# Mutating a helical minibinder against a Parcubacteria peptidase-domain protein

The starting design is a 72-residue helical minibinder, rich in lysine, with no reliable modelled position on its target. That target is a peptidase S24/S26A/S26B/S26C domain-containing protein from the Parcubacteria group.

Target sequence: MNTTQEKLLKLAEIRDLGKLSYWEIARLIGVKNAQTVKHHLEQLDKKGLIKLNKKEGIVELIKRGLSKGAGIISIPILGSADCGPAMKLAEDEYVQGHIRVSSTLVSYREGMFAIQTDGYSMNNARIGKLKKSVEPGDYVIVDGTKKIPENGDYVLSIIDGLANIKKFYLDEDNQQIVLASESTKNYPPIHIGMDEIDTYVVSGQVIDVIKKPKI

Starting binder: MSKEKKEFIKIKKEAVKLLKKINKLFKRLGQSFDVKVYRRIVMIIIGGSKEGLKKVLKFLKKLVKELEKKLK

Predicted complex (target, then binder):
Amino acid sequence: MNTTQEKLLKLAEIRDLGKLSYWEIARLIGVKNAQTVKHHLEQLDKKGLIKLNKKEGIVELIKRGLSKGAGIISIPILGSADCGPAMKLAEDEYVQGHIRVSSTLVSYREGMFAIQTDGYSMNNARIGKLKKSVEPGDYVIVDGTKKIPENGDYVLSIIDGLANIKKFYLDEDNQQIVLASESTKNYPPIHIGMDEIDTYVVSGQVIDVIKKPKI
Amino acid sequence: MSKEKKEFIKIKKEAVKLLKKINKLFKRLGQSFDVKVYRRIVMIIIGGSKEGLKKVLKFLKKLVKELEKKLK
């Protein structure tokens, strides 16, 4: 996919291109003429990456979740998880944007999503094949289809509507779930007794970490 | 909140109530859950499908009745 087509897709994520003239789009992406925009939008429509209907002013991104091909995959960002005292809800399915990653770094699976992290409670974690830790601003990749954890799994949990990322253990002897931090700092484990288990949801298994870009 | 999500929460709450009751019955009988059965039930409650959760609920209801008969 060429650079102009990438700019058009980026712009379509934040603007309704169907409400903009080709001239306005050309100006926004820095190309000289509207015919170039028209040509590339038609190519994107041909590729099945957008739905183009000039008669109705429609330029819509075709959202198929993660797509296979071209060496780049797009993973939706569904919110943030805080491992510190400030917790944010991750129940809303509102997509906040996308992370683009090489398909050689992340294997595509339907139901994957990303959560941007904050806090230090998992900065000594060993997630995925490369045994990555989580630092503030990193993204974790979650497999939302894997909601039944095994002991030692890294999980995205919701407790009373608040999201966290911890290492999961079922402590059968004491009939409790233990969510453990792996940190250079002391974070006490979260204990969930059987009398509180109805407030607890596993949203998915954390399978990888995408480190934030360094400035 | 969706109707499906509300039903899911309701079934989870009922399953937890039944687990509490079973624990009390087990204590009176000097019994406990088999470890494998307990693990399976918990895992389905926290992350199982709606269908799996309904099956767990049915199992727990049967278990309560069985344990109550043993106390008579």

All structures and binding effects here are computed, not measured. Each design is compared with the reference, the best design up to that point.

## I9E, V35F and I46L

This design replaces Ile9 in the binder's first helix and Val35 and Ile46 in its second, none with dependable contacts. Predicted binding is weakened relative to the starting design. The pose remains uncertain, so no single mutation can be blamed.

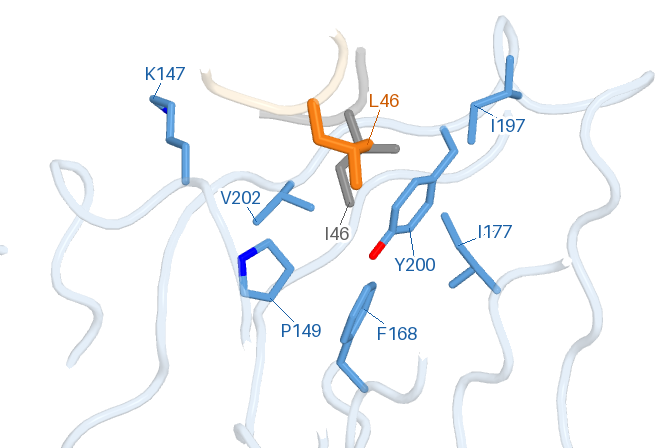
I46L near target Phe168, Ile177 and Tyr200, with the old side chain gray, the new one orange and target residues blue. These views use one predicted model apiece and draw its polar contacts as dashes; the discussion ignores those that don't recur across predictions.

## I45T

Binder Ile45, in helix 2, also has no established partner. Incorporating I45T is predicted to reduce affinity. There is still no trustworthy pose, though threonine's poorer fit to helices may contribute.

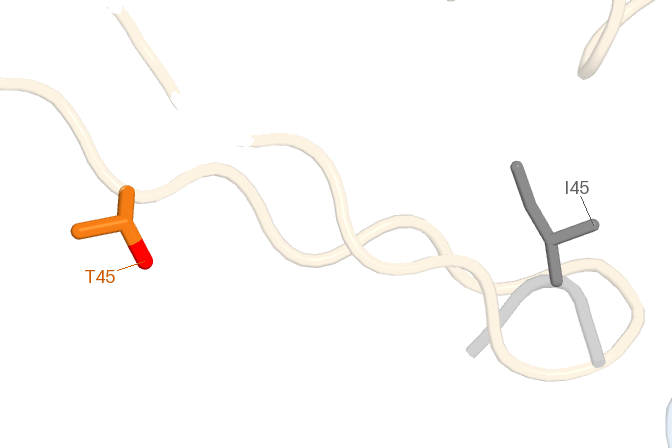
I45T, with the old binder laid onto the new pose and no target residue close enough to draw.

## Y38F

Y38F removes the hydroxyl from Tyr38 in helix 2, whose contacts are undefined. With this mutation, predicted affinity increases, and the design becomes the reference. A credible pose emerges, with Phe38 against target Glu172, Gln175 and Met194. Plausibly the site suits a ring but poorly accommodates a hydroxyl, which is costly to strip of water.

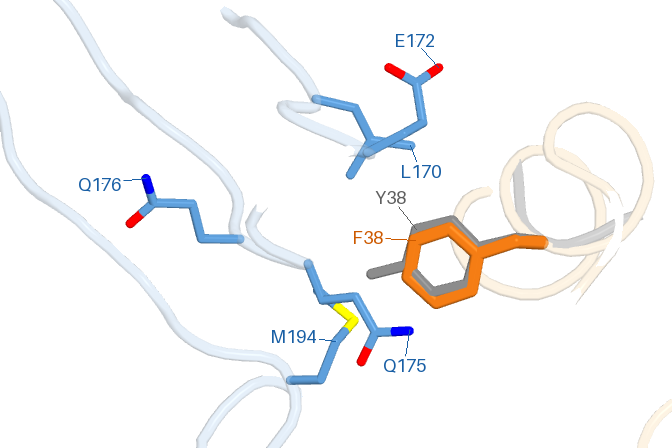
Y38F with target Leu170, Glu172, Gln175 and Met194.

## K12R, V35P and S49D

Binder Lys12, in helix 1, hydrogen-bonds to the backbone of target Tyr200, Val35 rests on target Glu172, and loop residue Ser49 has no lasting contact. The triple mutant is predicted to perform better than the reference, and all three mutations are kept.

Arg12 bonds to the target backbone at Ile197, Asp198 and Tyr200, while Pro35 only grazes Glu172 and Asp49 stays free. Binder Lys20 gains a salt bridge to target Asp198, though binder Asn23 loses its hydrogen bond to target Gln175. Arginine's extra hydrogen-bond donors offer an attractive explanation, but its contribution is not isolated.

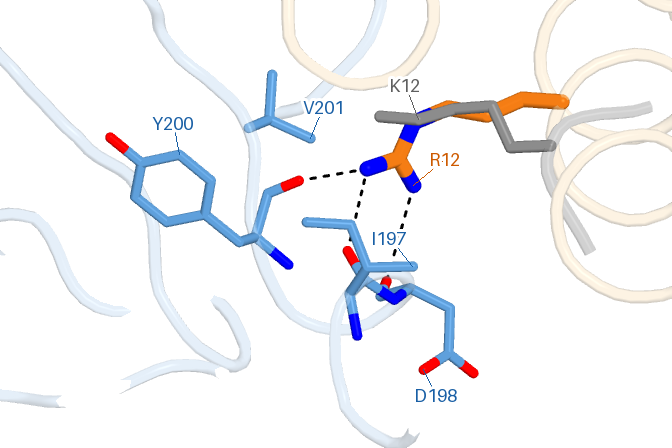
K12R with target Ile197, Asp198, Tyr200 and Val201.

## L19I

Leu19, in helix 1, just brushes target Met194. For L19I, predicted binding is essentially unchanged, and leucine stays. Ile19 packs more fully on Met194, but binder Lys20 loses its bonds to target Asp195 and Asp198, so gains and losses may cancel.

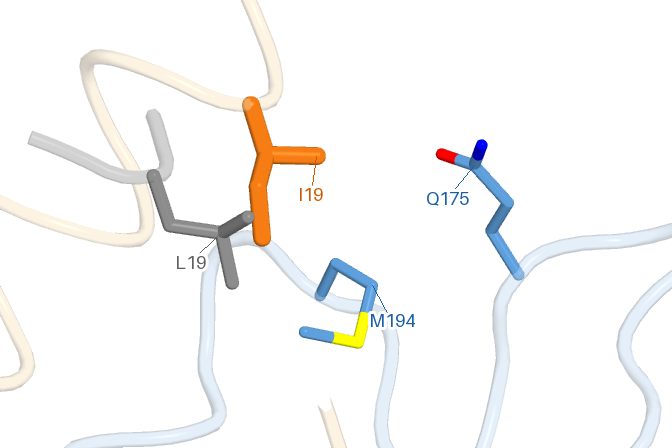
L19I with target Gln175 and Met194.

## M43L

Met43, in helix 2, covers a hydrophobic patch of target Ile148, Pro149, Phe168 and Leu170. Incorporating M43L is expected to boost affinity, giving a new reference. Leu43 keeps the first three partners, and binder Asn23 regains target Gln175, while the Lys20 salt bridge and some packing disappear. The contacts do not clearly explain the gain; perhaps the less flexible leucine pays less to settle on the patch.

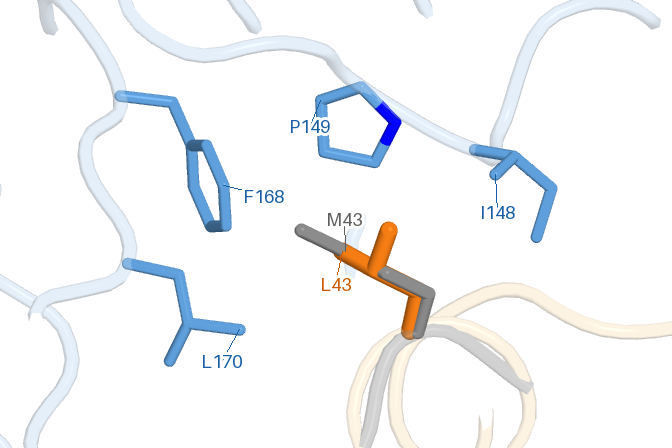
M43L with target Ile148, Pro149, Phe168 and Leu170.

## N23F

Asn23, in helix 1, hydrogen-bonds to target Gln175. With N23F, predicted affinity stays put, and the reference stands. The ring lies on target Gln175 and Met194, and the Lys20 salt bridge returns, apparently just compensating for the lost hydrogen bond.

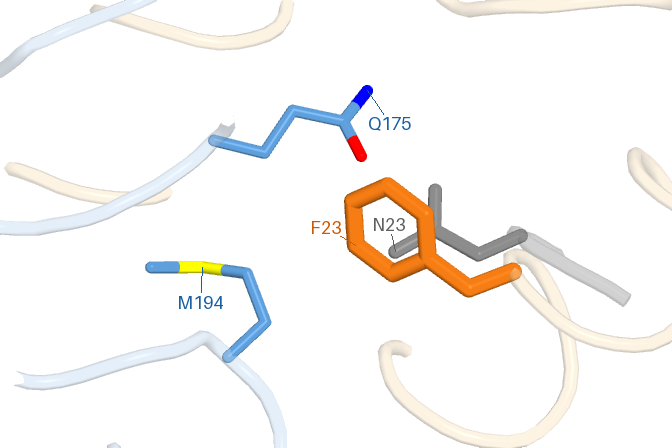
N23F with target Gln175 and Met194.

## N23M

The same Asn23, bonded to target Gln175, now becomes methionine. The N23M form is predicted to outperform the reference and replaces it. Met23 touches target Gln175 and Met194 and the Lys20 bridge returns, just as with phenylalanine. Since the partners are identical, the difference may lie in how comfortably a flexible, unbranched chain fits.

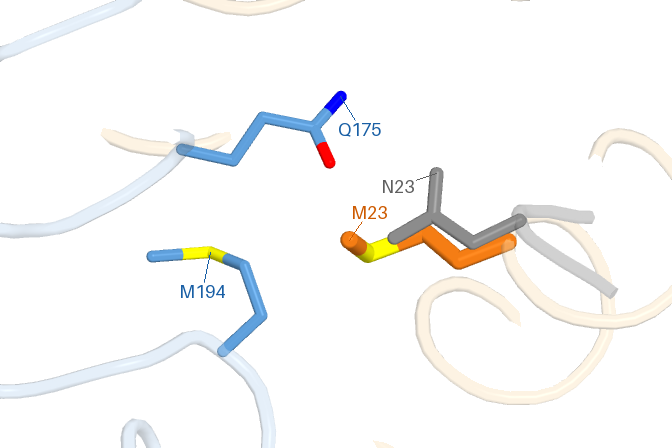
N23M with target Gln175 and Met194.

## P35I

Binder Pro35 makes only glancing contact with target Glu172. Predicted binding for P35I is about the same, so proline remains. Ile35 does pack on Glu172, but hydrophobic contact with a charged loop residue probably earns little.

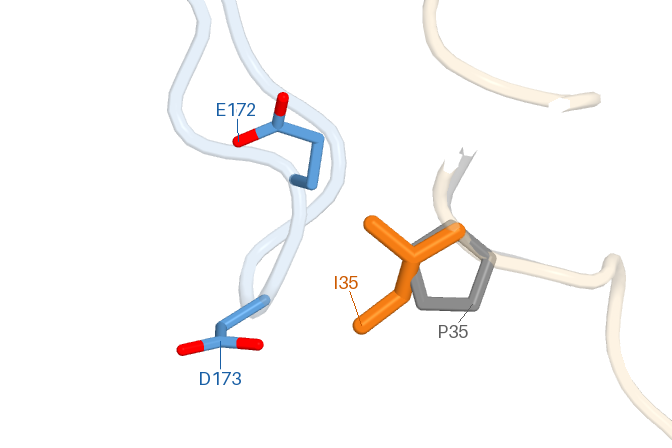
P35I with target Glu172 and Asp173.

## F38M

Binder Phe38 sits against target Glu172, Gln175 and Met194. Incorporating F38M is predicted to reduce affinity sharply. Met38 retains only a faint contact with Met194. Hydrophobicity alone seems insufficient: the site probably needs a broad, flat ring to span these residues.

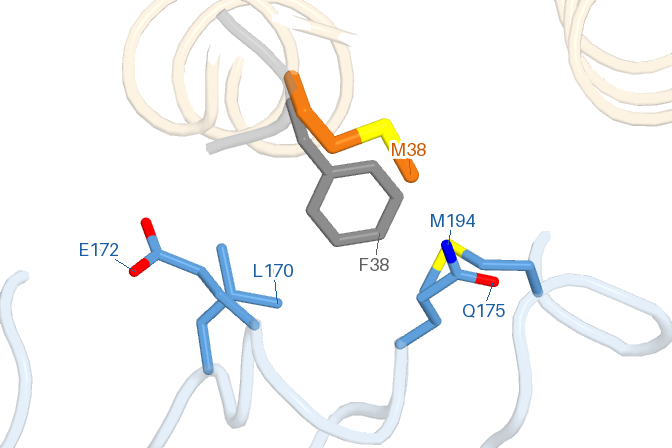
F38M with target Leu170, Glu172, Gln175 and Met194.

## M23L

Binder Met23 lies across target Gln175 and Met194. With M23L, expected affinity holds roughly steady, and methionine is retained. Leu23 touches only Met194, suggesting that Gln175 packing is dispensable and that an aliphatic chain against Met194 suffices.

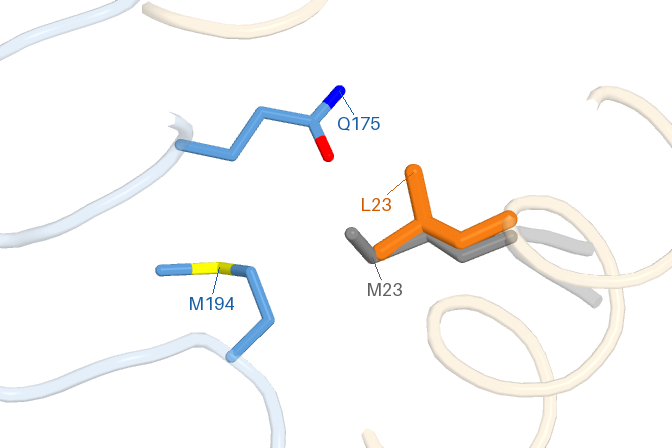
M23L with target Gln175 and Met194.

## M1E

Met1, at the binder's N-terminus, has no persistent target contact. The M1E form is predicted to perform on a par with the reference and is not adopted. Glu1 finds no steady partner either, which likely explains why the charge hardly matters.

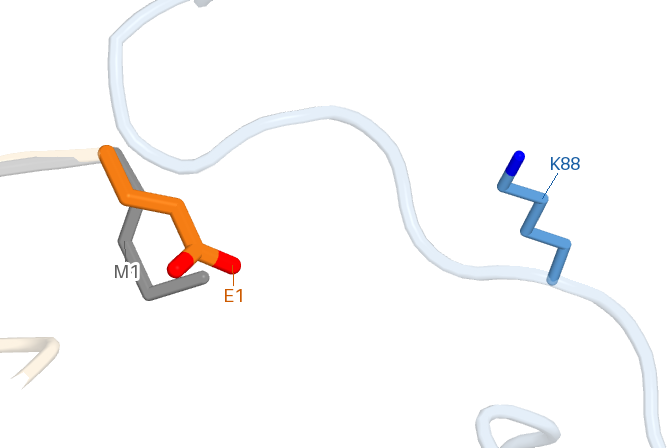
M1E with target Lys88.

## F8W, R12F and R39Q

Binder Phe8, in helix 1, has no regular partner, while Arg12 bonds to the target backbone. Arg39, in helix 2, hydrogen-bonds to target Asn151, packs on Leu170 and Glu172, and forms a salt bridge with Glu172. Predicted binding for the triple mutant is greatly weakened.

Trp8 skims target Val201, Phe12 packs on Asp198 and Val201 without hydrogen bonds, and Gln39 keeps only the packing. Losing both arginines' polar bonds is the likely cause, though the mutations cannot be separated.

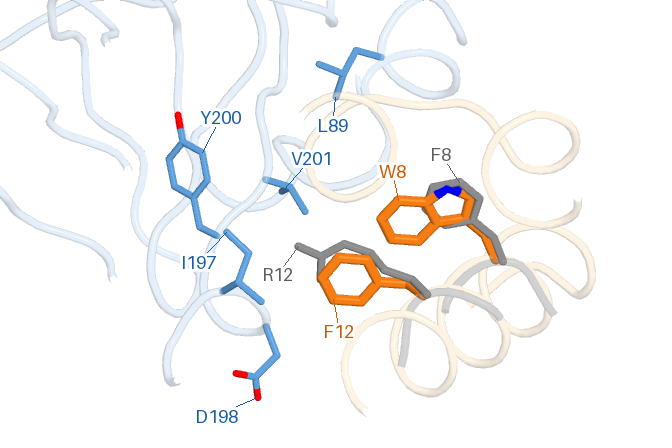
R12F and F8W with target Leu89, Ile197, Asp198, Tyr200 and Val201.

## L19F

Binder Leu19 is still only lightly in touch with target Met194. Incorporating L19F is not expected to alter affinity appreciably, so the reference holds. Phe19 packs on target Met194 and Ile197, and binder Val42 and Ile45 reach Ile197 as binder Val16 loses it. The extra bulk appears to redistribute packing without net benefit.

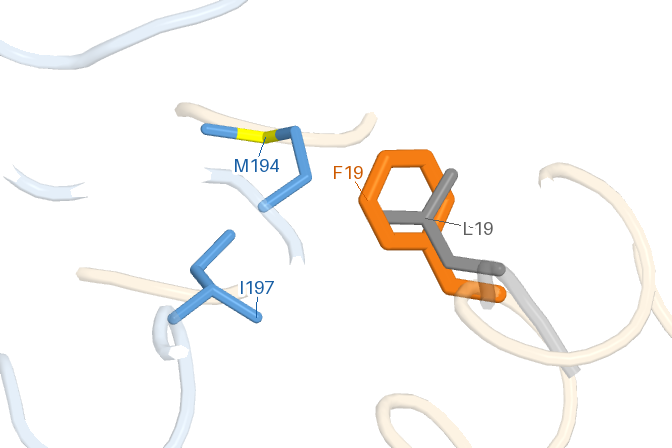
L19F with target Met194 and Ile197.

## K5S, R12V and F38V

Binder Lys5, in helix 1, grazes target Lys88 and Glu91, Arg12 holds the target backbone, and Phe38 rests on target Glu172, Gln175 and Met194. With all three shortened, predicted affinity falls steeply, and the binder no longer has a reliable pose. Valine can supply neither arginine's hydrogen bonds nor phenylalanine's ring, which probably matters more than K5S, although that is untested.

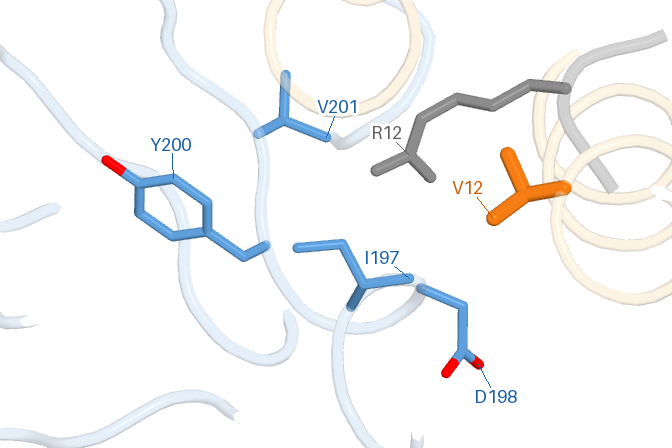
R12V with target Ile197, Asp198, Tyr200 and Val201.

## R39P

Binder Arg39 bonds to target Asn151 and Glu172 and leans on Leu170. The R39P form is predicted to perform worse than the reference. Pro39 still packs on Leu170 and Glu172, but both polar bonds vanish, and binder Phe38 and Val42 each lose a contact. The cost may reflect missing charge, proline's distortion of the helix, or both.

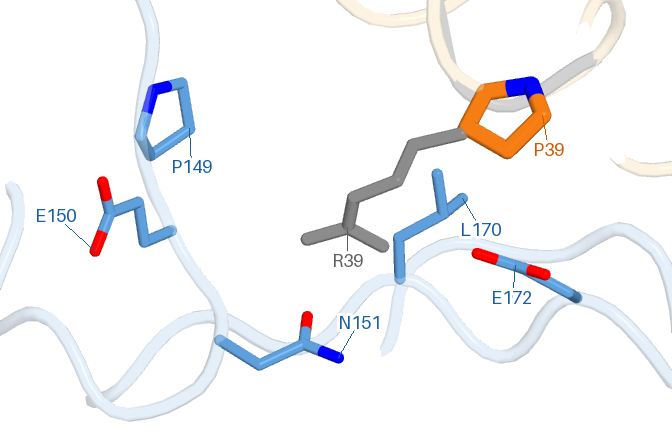
R39P with target Pro149, Glu150, Asn151, Leu170 and Glu172.

## The final design

The best design carries K12R, N23M, V35P, Y38F, M43L and S49D. It has a confidently modelled interface and is predicted to bind far better than the start.

Final binder: MSKEKKEFIKIRKEAVKLLKKIMKLFKRLGQSFDPKVFRRIVLIIIGGDKEGLKKVLKFLKKLVKELEKKLK

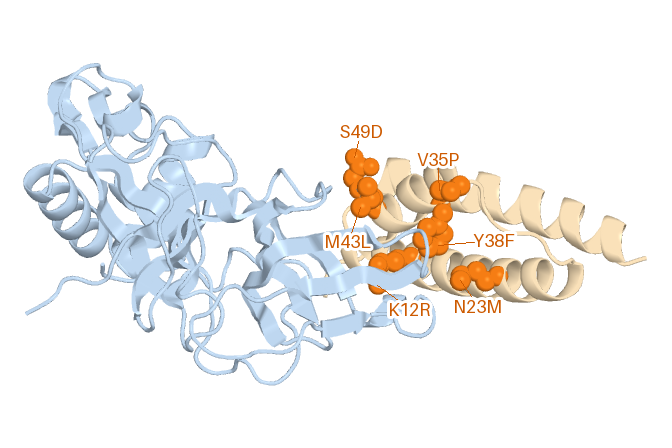
The whole final complex, target pale blue and binder pale orange, with side chains that differ from the start as orange spheres.

## What this target wants

The predictions favor hydrophobic side chains over the target's strands, with basic residues reaching the surrounding acidic groups and backbone. The clearest preference is phenylalanine at binder position 38, where tyrosine and methionine both do worse. Leucine is preferred to methionine at 43, over target Ile148, Pro149 and Phe168. Methionine or leucine suits 23, beside target Met194.

Binder Ile46 nestles among target Phe168, Ile177, Ile197, Tyr200 and Val202 and makes a backbone hydrogen bond with Val202, while binder Val16 and Val42 add packing. None of these three is tested alone.

Among polar contacts, the models favor Arg39 at target Asn151 and Glu172, and Arg12 at the target backbone of Ile197, Asp198 and Tyr200, though Arg12 only ever changes alongside other residues. Binder Lys20 adds bonds to target Asp195 and Asp198. The single mutations at binder positions 1, 19 and 35 make little predicted difference. What the predictions disfavor is losing the ring at 38, placing proline at 39, or trading the arginines for uncharged side chains.